Designing a nanobody against a Streptomyces phosphatase

The target is a phosphatase from Streptomyces, or possibly one domain of it. The site is a helical surface where small hydrophobic side chains lie among acidic and basic ones, and the binder is a 116-residue nanobody.

Target sequence: MTHLPATPRGRRPHRPGPAEGLRAHSAALRSHAERLRSVAADLERRGPDTDPLRVEVSALADRCAVAAGGLTLAAVQLDGRRRPRRGSDDRT

Starting nanobody: QVQLQESGGGLVQAGGSLRLSCVASGRTFGLISMVWFRQAPGKERKFVAAINIFTIIYAESVKGRFTISRDNAKNTVHLQMNSLKPEDTAVYYCHSRDFLTGTRYWGKGTQVTVSS

Predicted complex (target, then binder):
């Protein structure tokens, strides 16, 4: 009987590092920002009574984009602090 | 606390221009949107223009005539109003909402009167 798990026997489990996790959250926030901008565009098409809500939705999209940028920066900084030196490959 | 103070209103002939300013003071960290509203006598307060971090939004009735801008170093937002019409006559209010607390702040307003 053949069985194919996501992590087959004899293989080390692969777990993304903390910087990969931050990049994943950053990408999700950028996707949310894009969806919120689409909602704002829909509100514009509904007419001027939606203008105050459109402002609020657009402001939220801007906040999501800023947060995404912050997570990307944090991931870059974490890679710089945790990145192995070239000499760490020599420690075998 | 936050205080919003408008200035630059006045009396102007139709076709003229005015530049409004709104200075924010106090604990302004959470103010990401700065919004102009206006209210004519006996009418509801209506949206005019907003500036967010990346986006600017105008009411259709003012597009092409009004320009909103922001000077973050001075915590100041400007509304350049060109090609003014009598229907632009109103008290103009600066408004913001603290995104952390949800608290809404309003200035006292500045009168704009456009004579024909």
């Amino acid at each position: 009987m053949t069985h194919l798990p996501a992590t087959p026997r004899g293989r080390r489990p692969h777990r993304p590092g903390p910087a990969e996790g931050l990049r994943a959250h950053s990408a999700a926030l950028r996707s949310h920002a894009e969806r919120l901008r689409s909602v704002a565009a829909d509100l514009e098409r509904r007419g001027p009574d939606t203008d105050p809500l459109r402002v609020e939705v657009s402001a939220l999209a801007d906040r999501c984009a800023v947060a995404a940028g912050g997570l990307t920066l944090a991931a870059v900084q974490l890679d710089g602090r945790r990145r192995p030196r070239r000499g760490s490959d020599d420690r075998t | 606390q936050v205080q919003l103070q408008e200035s630059g209103g006045g009396l102007v002939q139709a076709g003229g221009s005015l530049r409004l300013s709104c200075v924010a003071s106090g604990r302004t960290f959470g103010l990401i949107s700065m919004v102009w509203f206006r209210q004519a006598p006996g009418k509801e307060r209506k949206f005019v223009a907003a500036i967010n971090i990346f986006t600017i939004i105008y009411a259709e009735s003012v597009k092409g005539r009004f320009t909103i801008s922001r000077d973050n170093a001075k915590n100041t937002v400007h509304l350049q109003m060109n090609s003014l019409k009598p229907e632009d006559t109103a008290v103009y209010y600066c408004h913001s909402r603290d995104f952390l607390t949800g608290t809404r702040y309003w200035g006292k307003g500045t009168q704009v009167t456009v004579s024909s």

All structures and outcomes here are computed, and confirming them would take experiments. Numbering runs sequentially along each chain, without an antibody scheme. Every mutation is made in the nanobody, on the best version so far, called the working design.

Ile53, in the CDR2 loop, rests against target Asp62 and Val66, and its backbone hydrogen-bonds to that aspartate. After Ile53Pro, how well does the nanobody bind?

Result: Probably far less well, with no reliable placement on the target. Proline lacks an amide hydrogen and restricts the backbone, which may not suit the loop in its starting form.

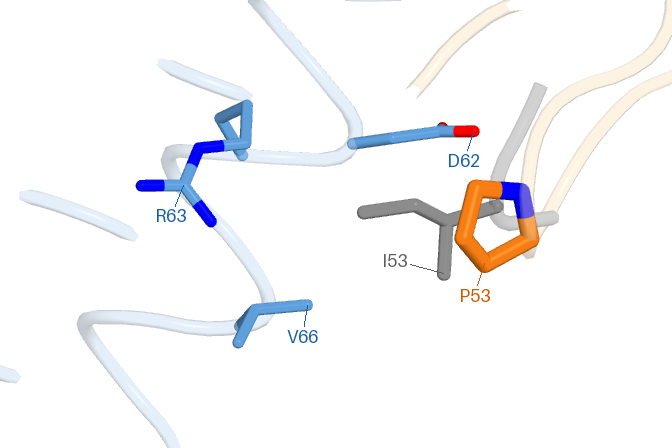
Ile53Pro laid onto the earlier pose near target Asp62, Arg63 and Val66, with the old side chain gray, the new one orange and target residues blue. Only one of the repeated predictions is pictured each time, with dashes for its possible hydrogen bonds; the text counts only contacts that most of the models share.

Also in CDR2, Asn52 touches target Ala59, Phe54 meets target Asp62 and Val66, and Ile57 lies against target Arg54 and Val55. Does Asn52Thr/Phe54Leu/Ile57Asp make a better or a worse binder?

Result: A far worse one is predicted, without a trustworthy pose. Placing a charge against valine may be costly, but the three effects cannot be separated.

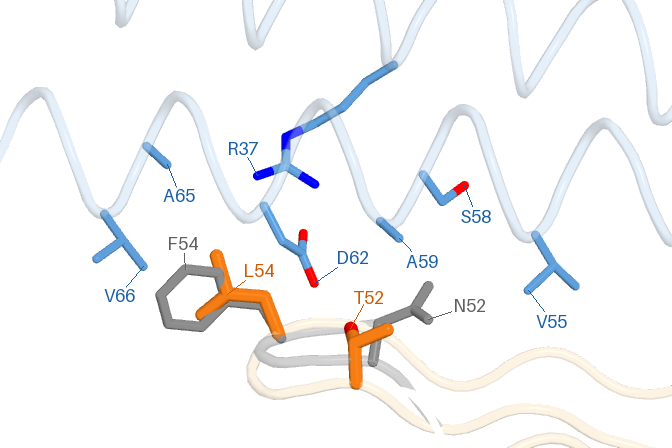
Phe54Leu and Asn52Thr on the earlier pose, near target Ala59, Asp62 and Val66.

Arg104 in CDR3 forms a salt bridge with target Glu56. Can Ile53Val/Phe54Ile/Arg104Ala, which also changes the pair facing target Asp62 and Val66, out-bind the working design?

Result: No, it is predicted to fall far short, and its placement is uncertain. Removing the bridge and reshaping CDR2 could both contribute.

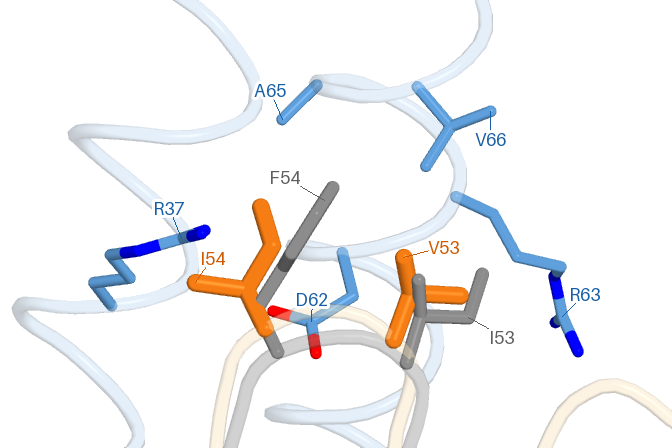
Phe54Ile and Ile53Val beside target Asp62, Arg63 and Val66.

Ile53Val alone trims one carbon from a side chain touching target Asp62 and Val66. How well does this variant bind?

Result: Probably much less well. Valine keeps those contacts and the backbone hydrogen bond, and binder Asn52 now touches Asp62 too, so the contacts do not explain the drop.

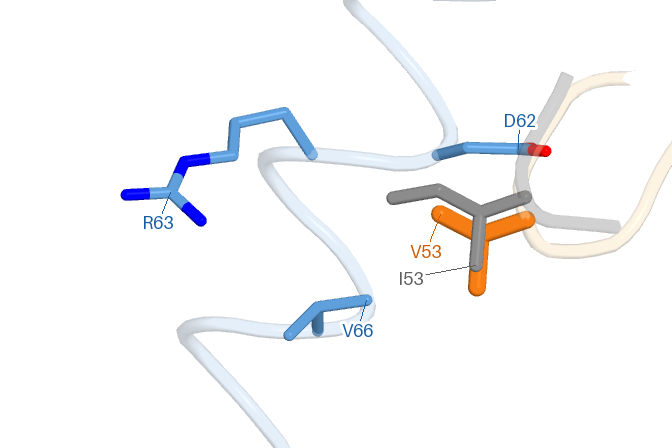
Ile53Val with target Asp62, Arg63 and Val66.

Thr55 in CDR2 hydrogen-bonds to target Asp62 through both backbone and side chain. Does Thr55Ser help or hurt?

Result: It hurts predicted binding. Both bonds survive, and binder Ile53 gains contact with target Arg63. Threonine's methyl group may help hold the loop in shape.

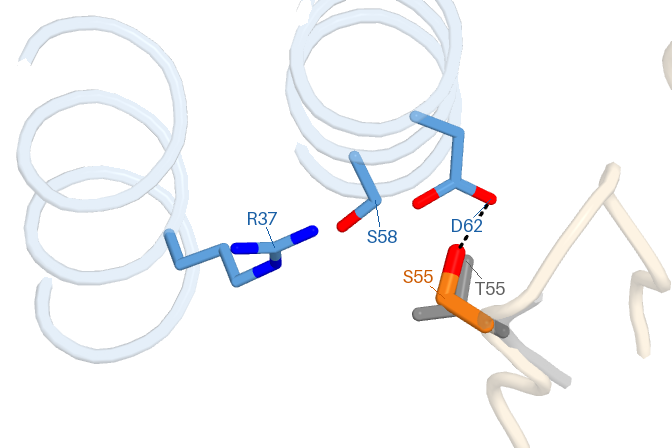
Thr55Ser with target Arg37, Ser58 and Asp62.

Val35 in CDR1 grazes target Val55, the binder's Ala59 in CDR2 grazes target Asp51, and Arg104 pairs with target Glu56. Can Val35Leu/Ala59Leu/Arg104Lys beat the working design?

Result: No, it is expected to fall short. Leu35 packs against Val55, but Leu59 still only brushes Asp51 and Lys104 finds no lasting partner. The lost salt bridge may outweigh the added packing.

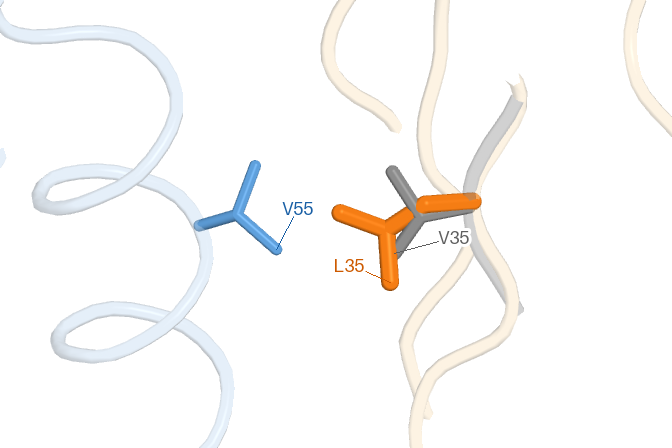
Val35Leu beside target Val55.

Ile32 in CDR1 leans on target Arg63. How does binding fare after Ile32Leu?

Result: It probably weakens. Leucine touches the same arginine, so the contacts offer no clear reason.

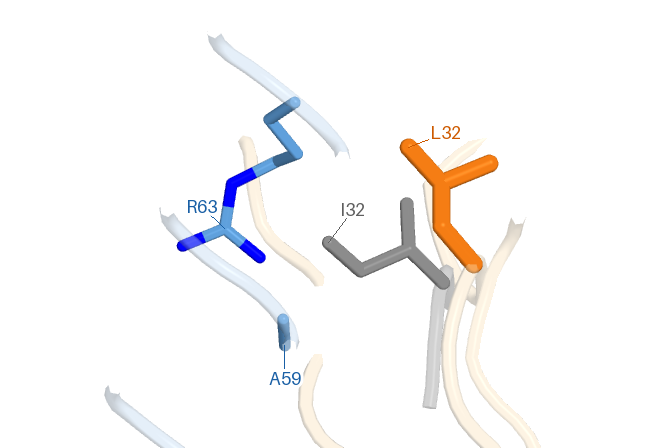
Ile32Leu with target Ala59 and Arg63.

Gly30 in CDR1 has no stable target contact, while Ile53 and Phe54 both meet target Asp62 and Val66. Is Gly30Ser/Ile53Pro/Phe54Asn a better or a worse binder?

Result: A worse one, by prediction. Ser30 stays unengaged, Pro53 loses the backbone bond to Asp62, and Asn54 keeps its own. Neither CDR2 residue now covers Val66, a plausible cost.

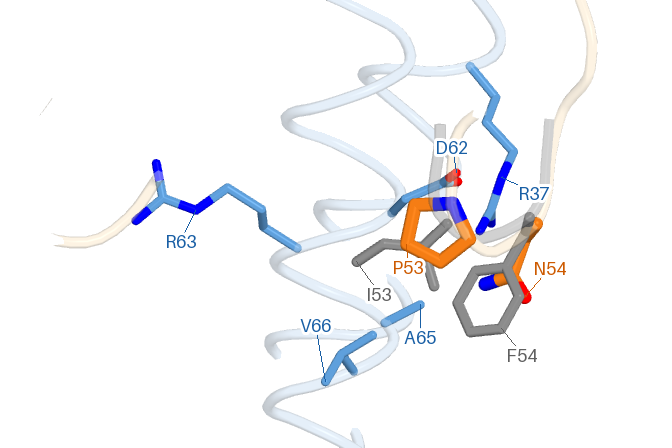
Phe54Asn and Ile53Pro near target Asp62, Ala65 and Val66.

Ile53Met offers target Asp62 and Val66 a longer, unbranched side chain in place of isoleucine. Can it out-bind the working design?

Result: No, its computed binding is far poorer, with no dependable pose. Hydrophobic character alone seems insufficient here.

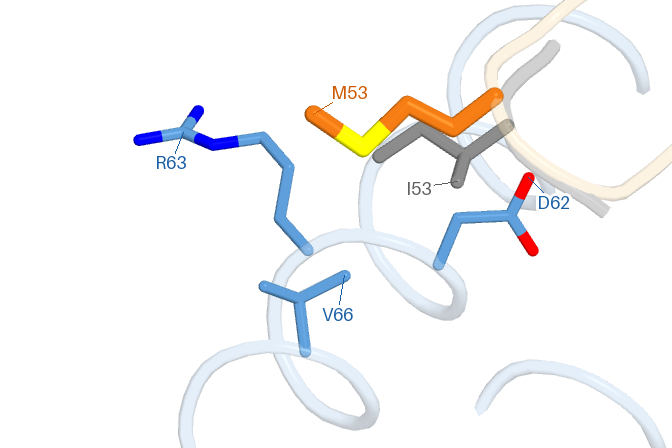
Ile53Met with target Asp62, Arg63 and Val66.

Ile57 sits against target Arg54 and Val55. After Ile57Trp, how well does the nanobody bind?

Result: Probably far less well, and no convincing complex emerges. The bulky indole may not fit against the helix.

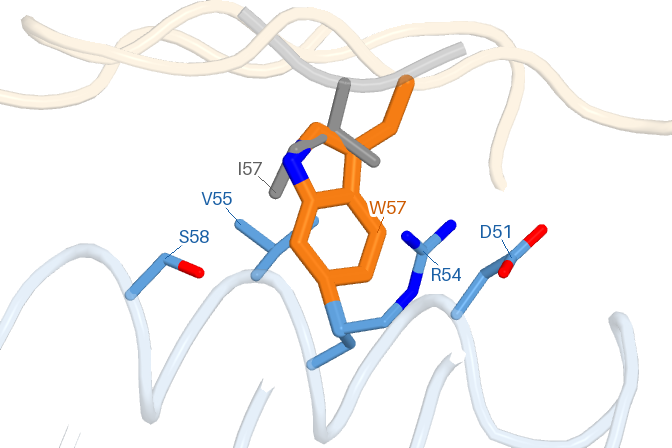
Ile57Trp with target Asp51, Arg54, Val55 and Ser58.

Phe54 touches target Val66 and Asp62, with a backbone hydrogen bond to the latter. Does Phe54Leu alone make a better or a worse binder?

Result: A better one is predicted, and it becomes the working design. Leu54 keeps both interactions with Asp62 but loses Val66. Binder Ile53 stops packing against Asp62, while framework Phe47 gains target Pro52. The smaller side chain may let the nanobody settle more comfortably.

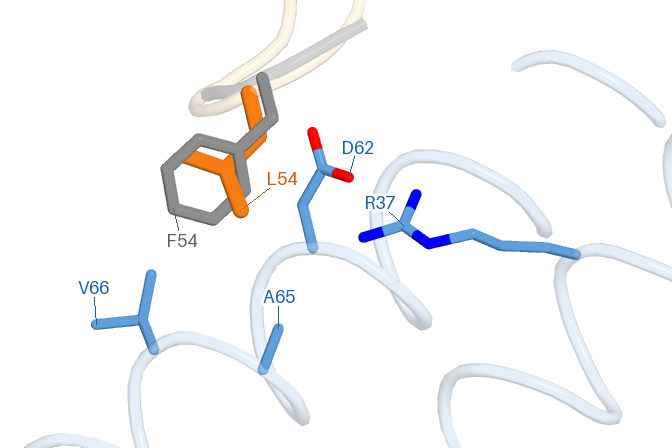
Phe54Leu with target Asp62, Ala65 and Val66.

Asn52 touches target Ala59, Ile53 now meets target Arg63 and Val66 while bonding to Asp62, and Phe99 in CDR3 lies on that same arginine. Can Asn52Tyr/Ile53Pro/Phe99Trp out-bind the new working design?

Result: Yes, it is predicted to, and all three mutations are carried forward. Tyr52 hydrogen-bonds to the backbone of target Val55 and spreads over Ser58, Ala59 and Asp62. Pro53 retains only Val66, and Trp99 stays on Arg63. Binder Leu54 gains target Ala65 and Ile57 gains target Ser58, while binder Phe47, Ala50 and Thr55 lose some packing.

Tyrosine's broad contact may compensate for the missing backbone bond at position 53, though no single mutation can take the credit. The effect of proline, so damaging alone, seems to depend on its neighbors.

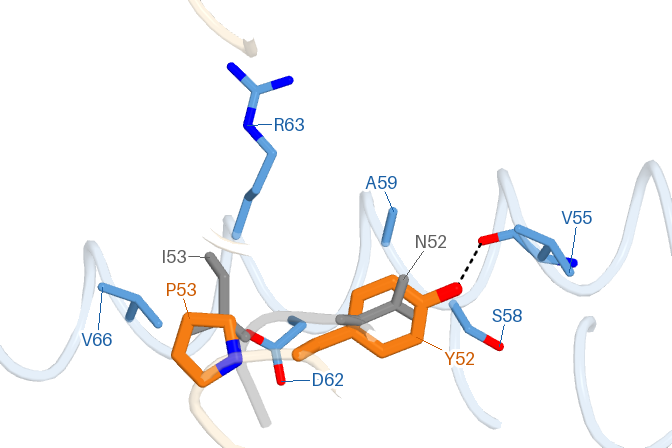
Asn52Tyr and Ile53Pro along target Val55, Ser58, Ala59, Asp62 and Val66.

Trp99 rests on target Arg63. How well does the Trp99Arg variant bind?

Result: Probably much less well. The nanobody sits differently, and Arg99 makes no lasting contact. Losing the flat ring and introducing a like charge could both matter.

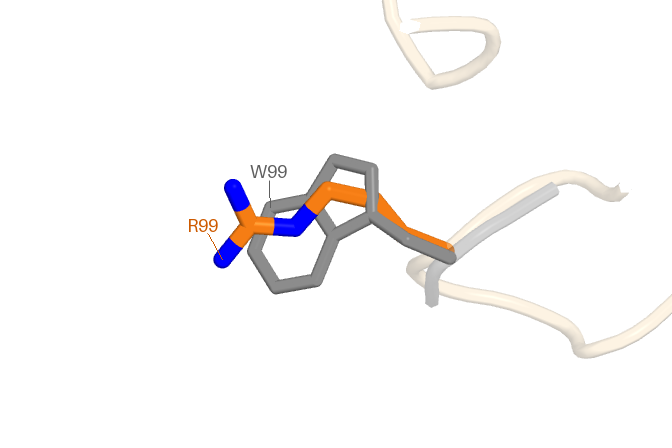
Trp99Arg, with the earlier binder laid onto the variant's pose.

The binder's Ala59 just brushes target Asp51 and Arg54. Does Ala59Leu help or hurt?

Result: It hurts greatly in the prediction, leaving the pose uncertain. This design may have little room for a larger side chain there.

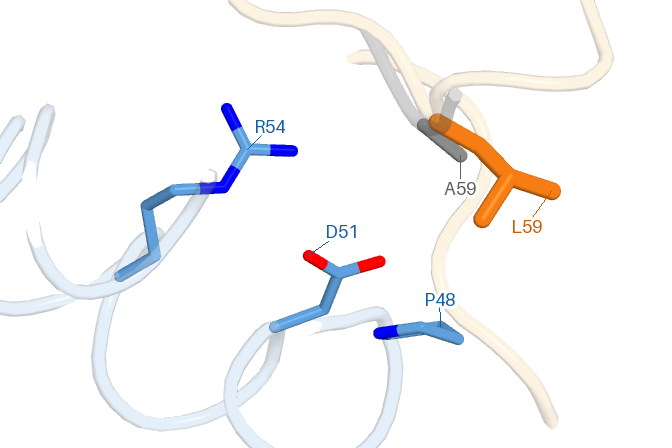
Ala59Leu on the earlier pose, near target Pro48, Asp51 and Arg54.

Tyr52 bonds to the backbone of target Val55 and covers Ser58, Ala59 and Asp62. Can Tyr52Gly beat the working design?

Result: No, it is expected to fall short. Glycine only grazes Asp62, although binder Pro53 gains that aspartate and Ile57 gains target Arg54. This isolated change suggests that the tyrosine side chain contributes in its own right.

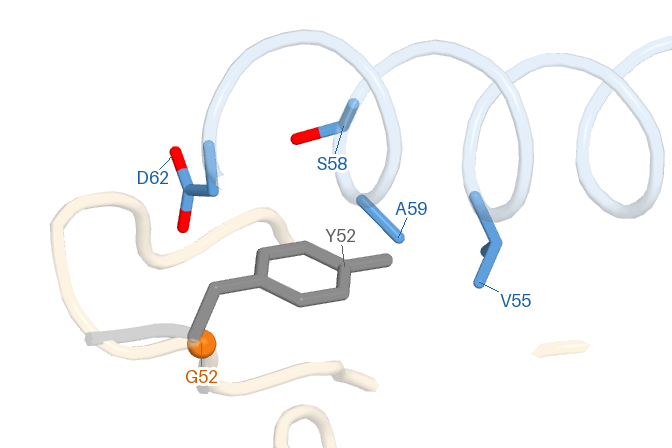
Tyr52Gly with target Val55, Ser58, Ala59 and Asp62.

Val35 makes only glancing contact with target Val55. How does binding fare after Val35Lys?

Result: It probably weakens sharply, with no reliable placement. Despite nearby target Glu56, lysine may pay heavily for partly burying its charge.

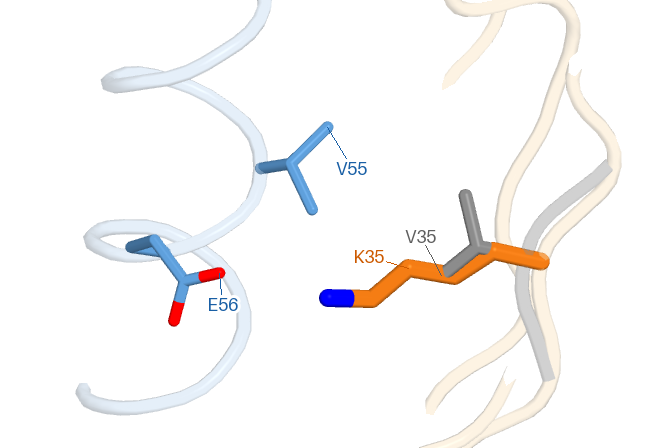
Val35Lys on the earlier pose, near target Val55 and Glu56.

Ile32 now only grazes target Arg63, Tyr52 bonds to target Val55 amid its packing, and binder Ala59 brushes target Asp51 and Arg54. Is Ile32Val/Tyr52Phe/Ala59Phe better or worse?

Result: Far worse, as modelled. Val32 loses contact, Phe52 keeps the packing without the hydrogen bond, and Phe59 reaches target Pro48. The missing hydroxyl and the bulk at position 59 are both plausible causes.

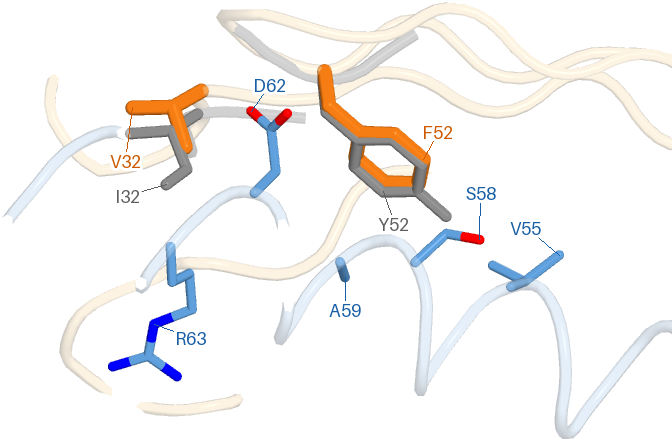
Tyr52Phe and Ile32Val with target Val55, Ser58, Ala59, Asp62 and Arg63.

Tyr52 spans the target from Val55 to Asp62, Leu54 touches target Asp62, Ala65 and Val66, and Leu100 in CDR3 has no regular partner. Can Tyr52Leu/Leu54Arg/Leu100Ile out-bind the working design?

Result: No, weaker binding is predicted. Leu52 loses the hydrogen bond and Asp62, Arg54 on the binder keeps leucine's contacts but approaches target Arg30, and Ile100 stays unengaged. Binder Tyr58 also loses its backbone bond to target Arg54. Lost bonds and charge repulsion may outweigh some new packing elsewhere.

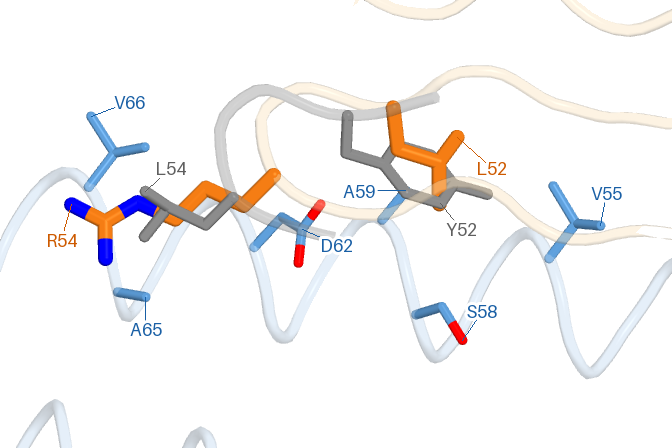
Leu54Arg and Tyr52Leu with target Val55, Ala59, Asp62, Ala65 and Val66.

Trp99Asp replaces the ring lying on target Arg63 with a negative charge. How well does this variant bind?

Result: Probably far less well, and its pose is unreliable. An opposite charge apparently cannot replace a broad aromatic surface against this arginine.

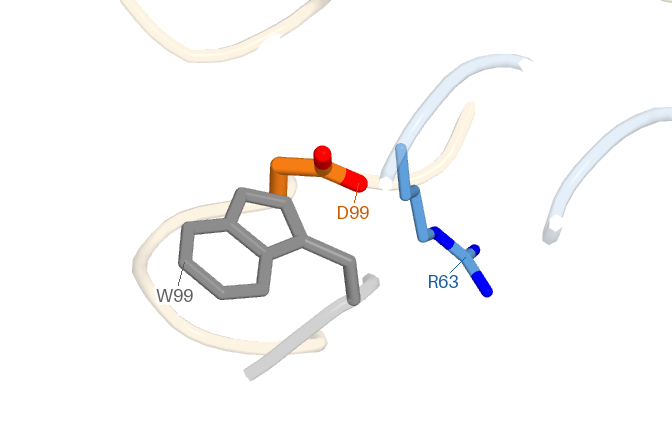
Trp99Asp beside target Arg63.

The best design overall carries Asn52Tyr/Ile53Pro/Phe54Leu/Phe99Trp. It is predicted to bind far better than the starting nanobody, with a confidently modelled interface.

Final sequence: QVQLQESGGGLVQAGGSLRLSCVASGRTFGLISMVWFRQAPGKERKFVAAIYPLTIIYAESVKGRFTISRDNAKNTVHLQMNSLKPEDTAVYYCHSRDWLTGTRYWGKGTQVTVSS

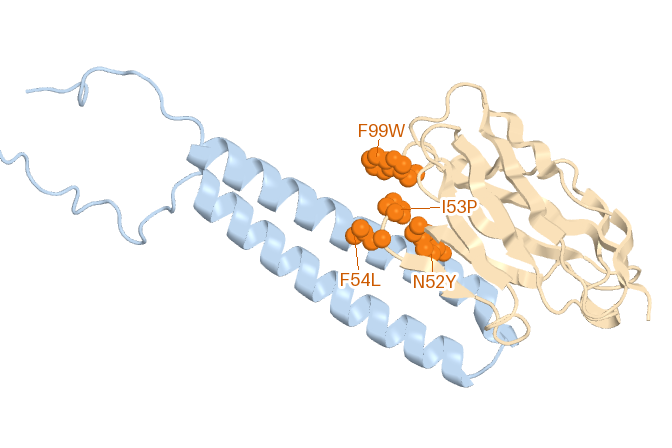
The final complex, with the target pale blue, the binder pale orange and side chains that differ from the start as orange spheres.

What does this target want? The predictions favor a CDR2 fitted closely to the helix: tyrosine at 52 for packing and a hydrogen bond, leucine at 54, threonine at 55 bonding to target Asp62, and isoleucine at 57 against target Val55. Proline at 53 is favored only together with its accompanying mutations. In CDR3, they favor an aromatic residue at 99 on target Arg63 and keeping Arg104, which joins Arg97 in pairing with target Glu56. The framework adds Phe47 against target Asp51 and Val55, and Lys63 opposite target Glu44, though neither is varied here.

The predictions disfavor charge at binder positions 35 and 99, extra bulk at 57 and 59, and stripping Tyr52 of its side chain. Even conservative swaps at binder positions 32, 53 and 55 can weaken predicted binding while leaving their contacts intact.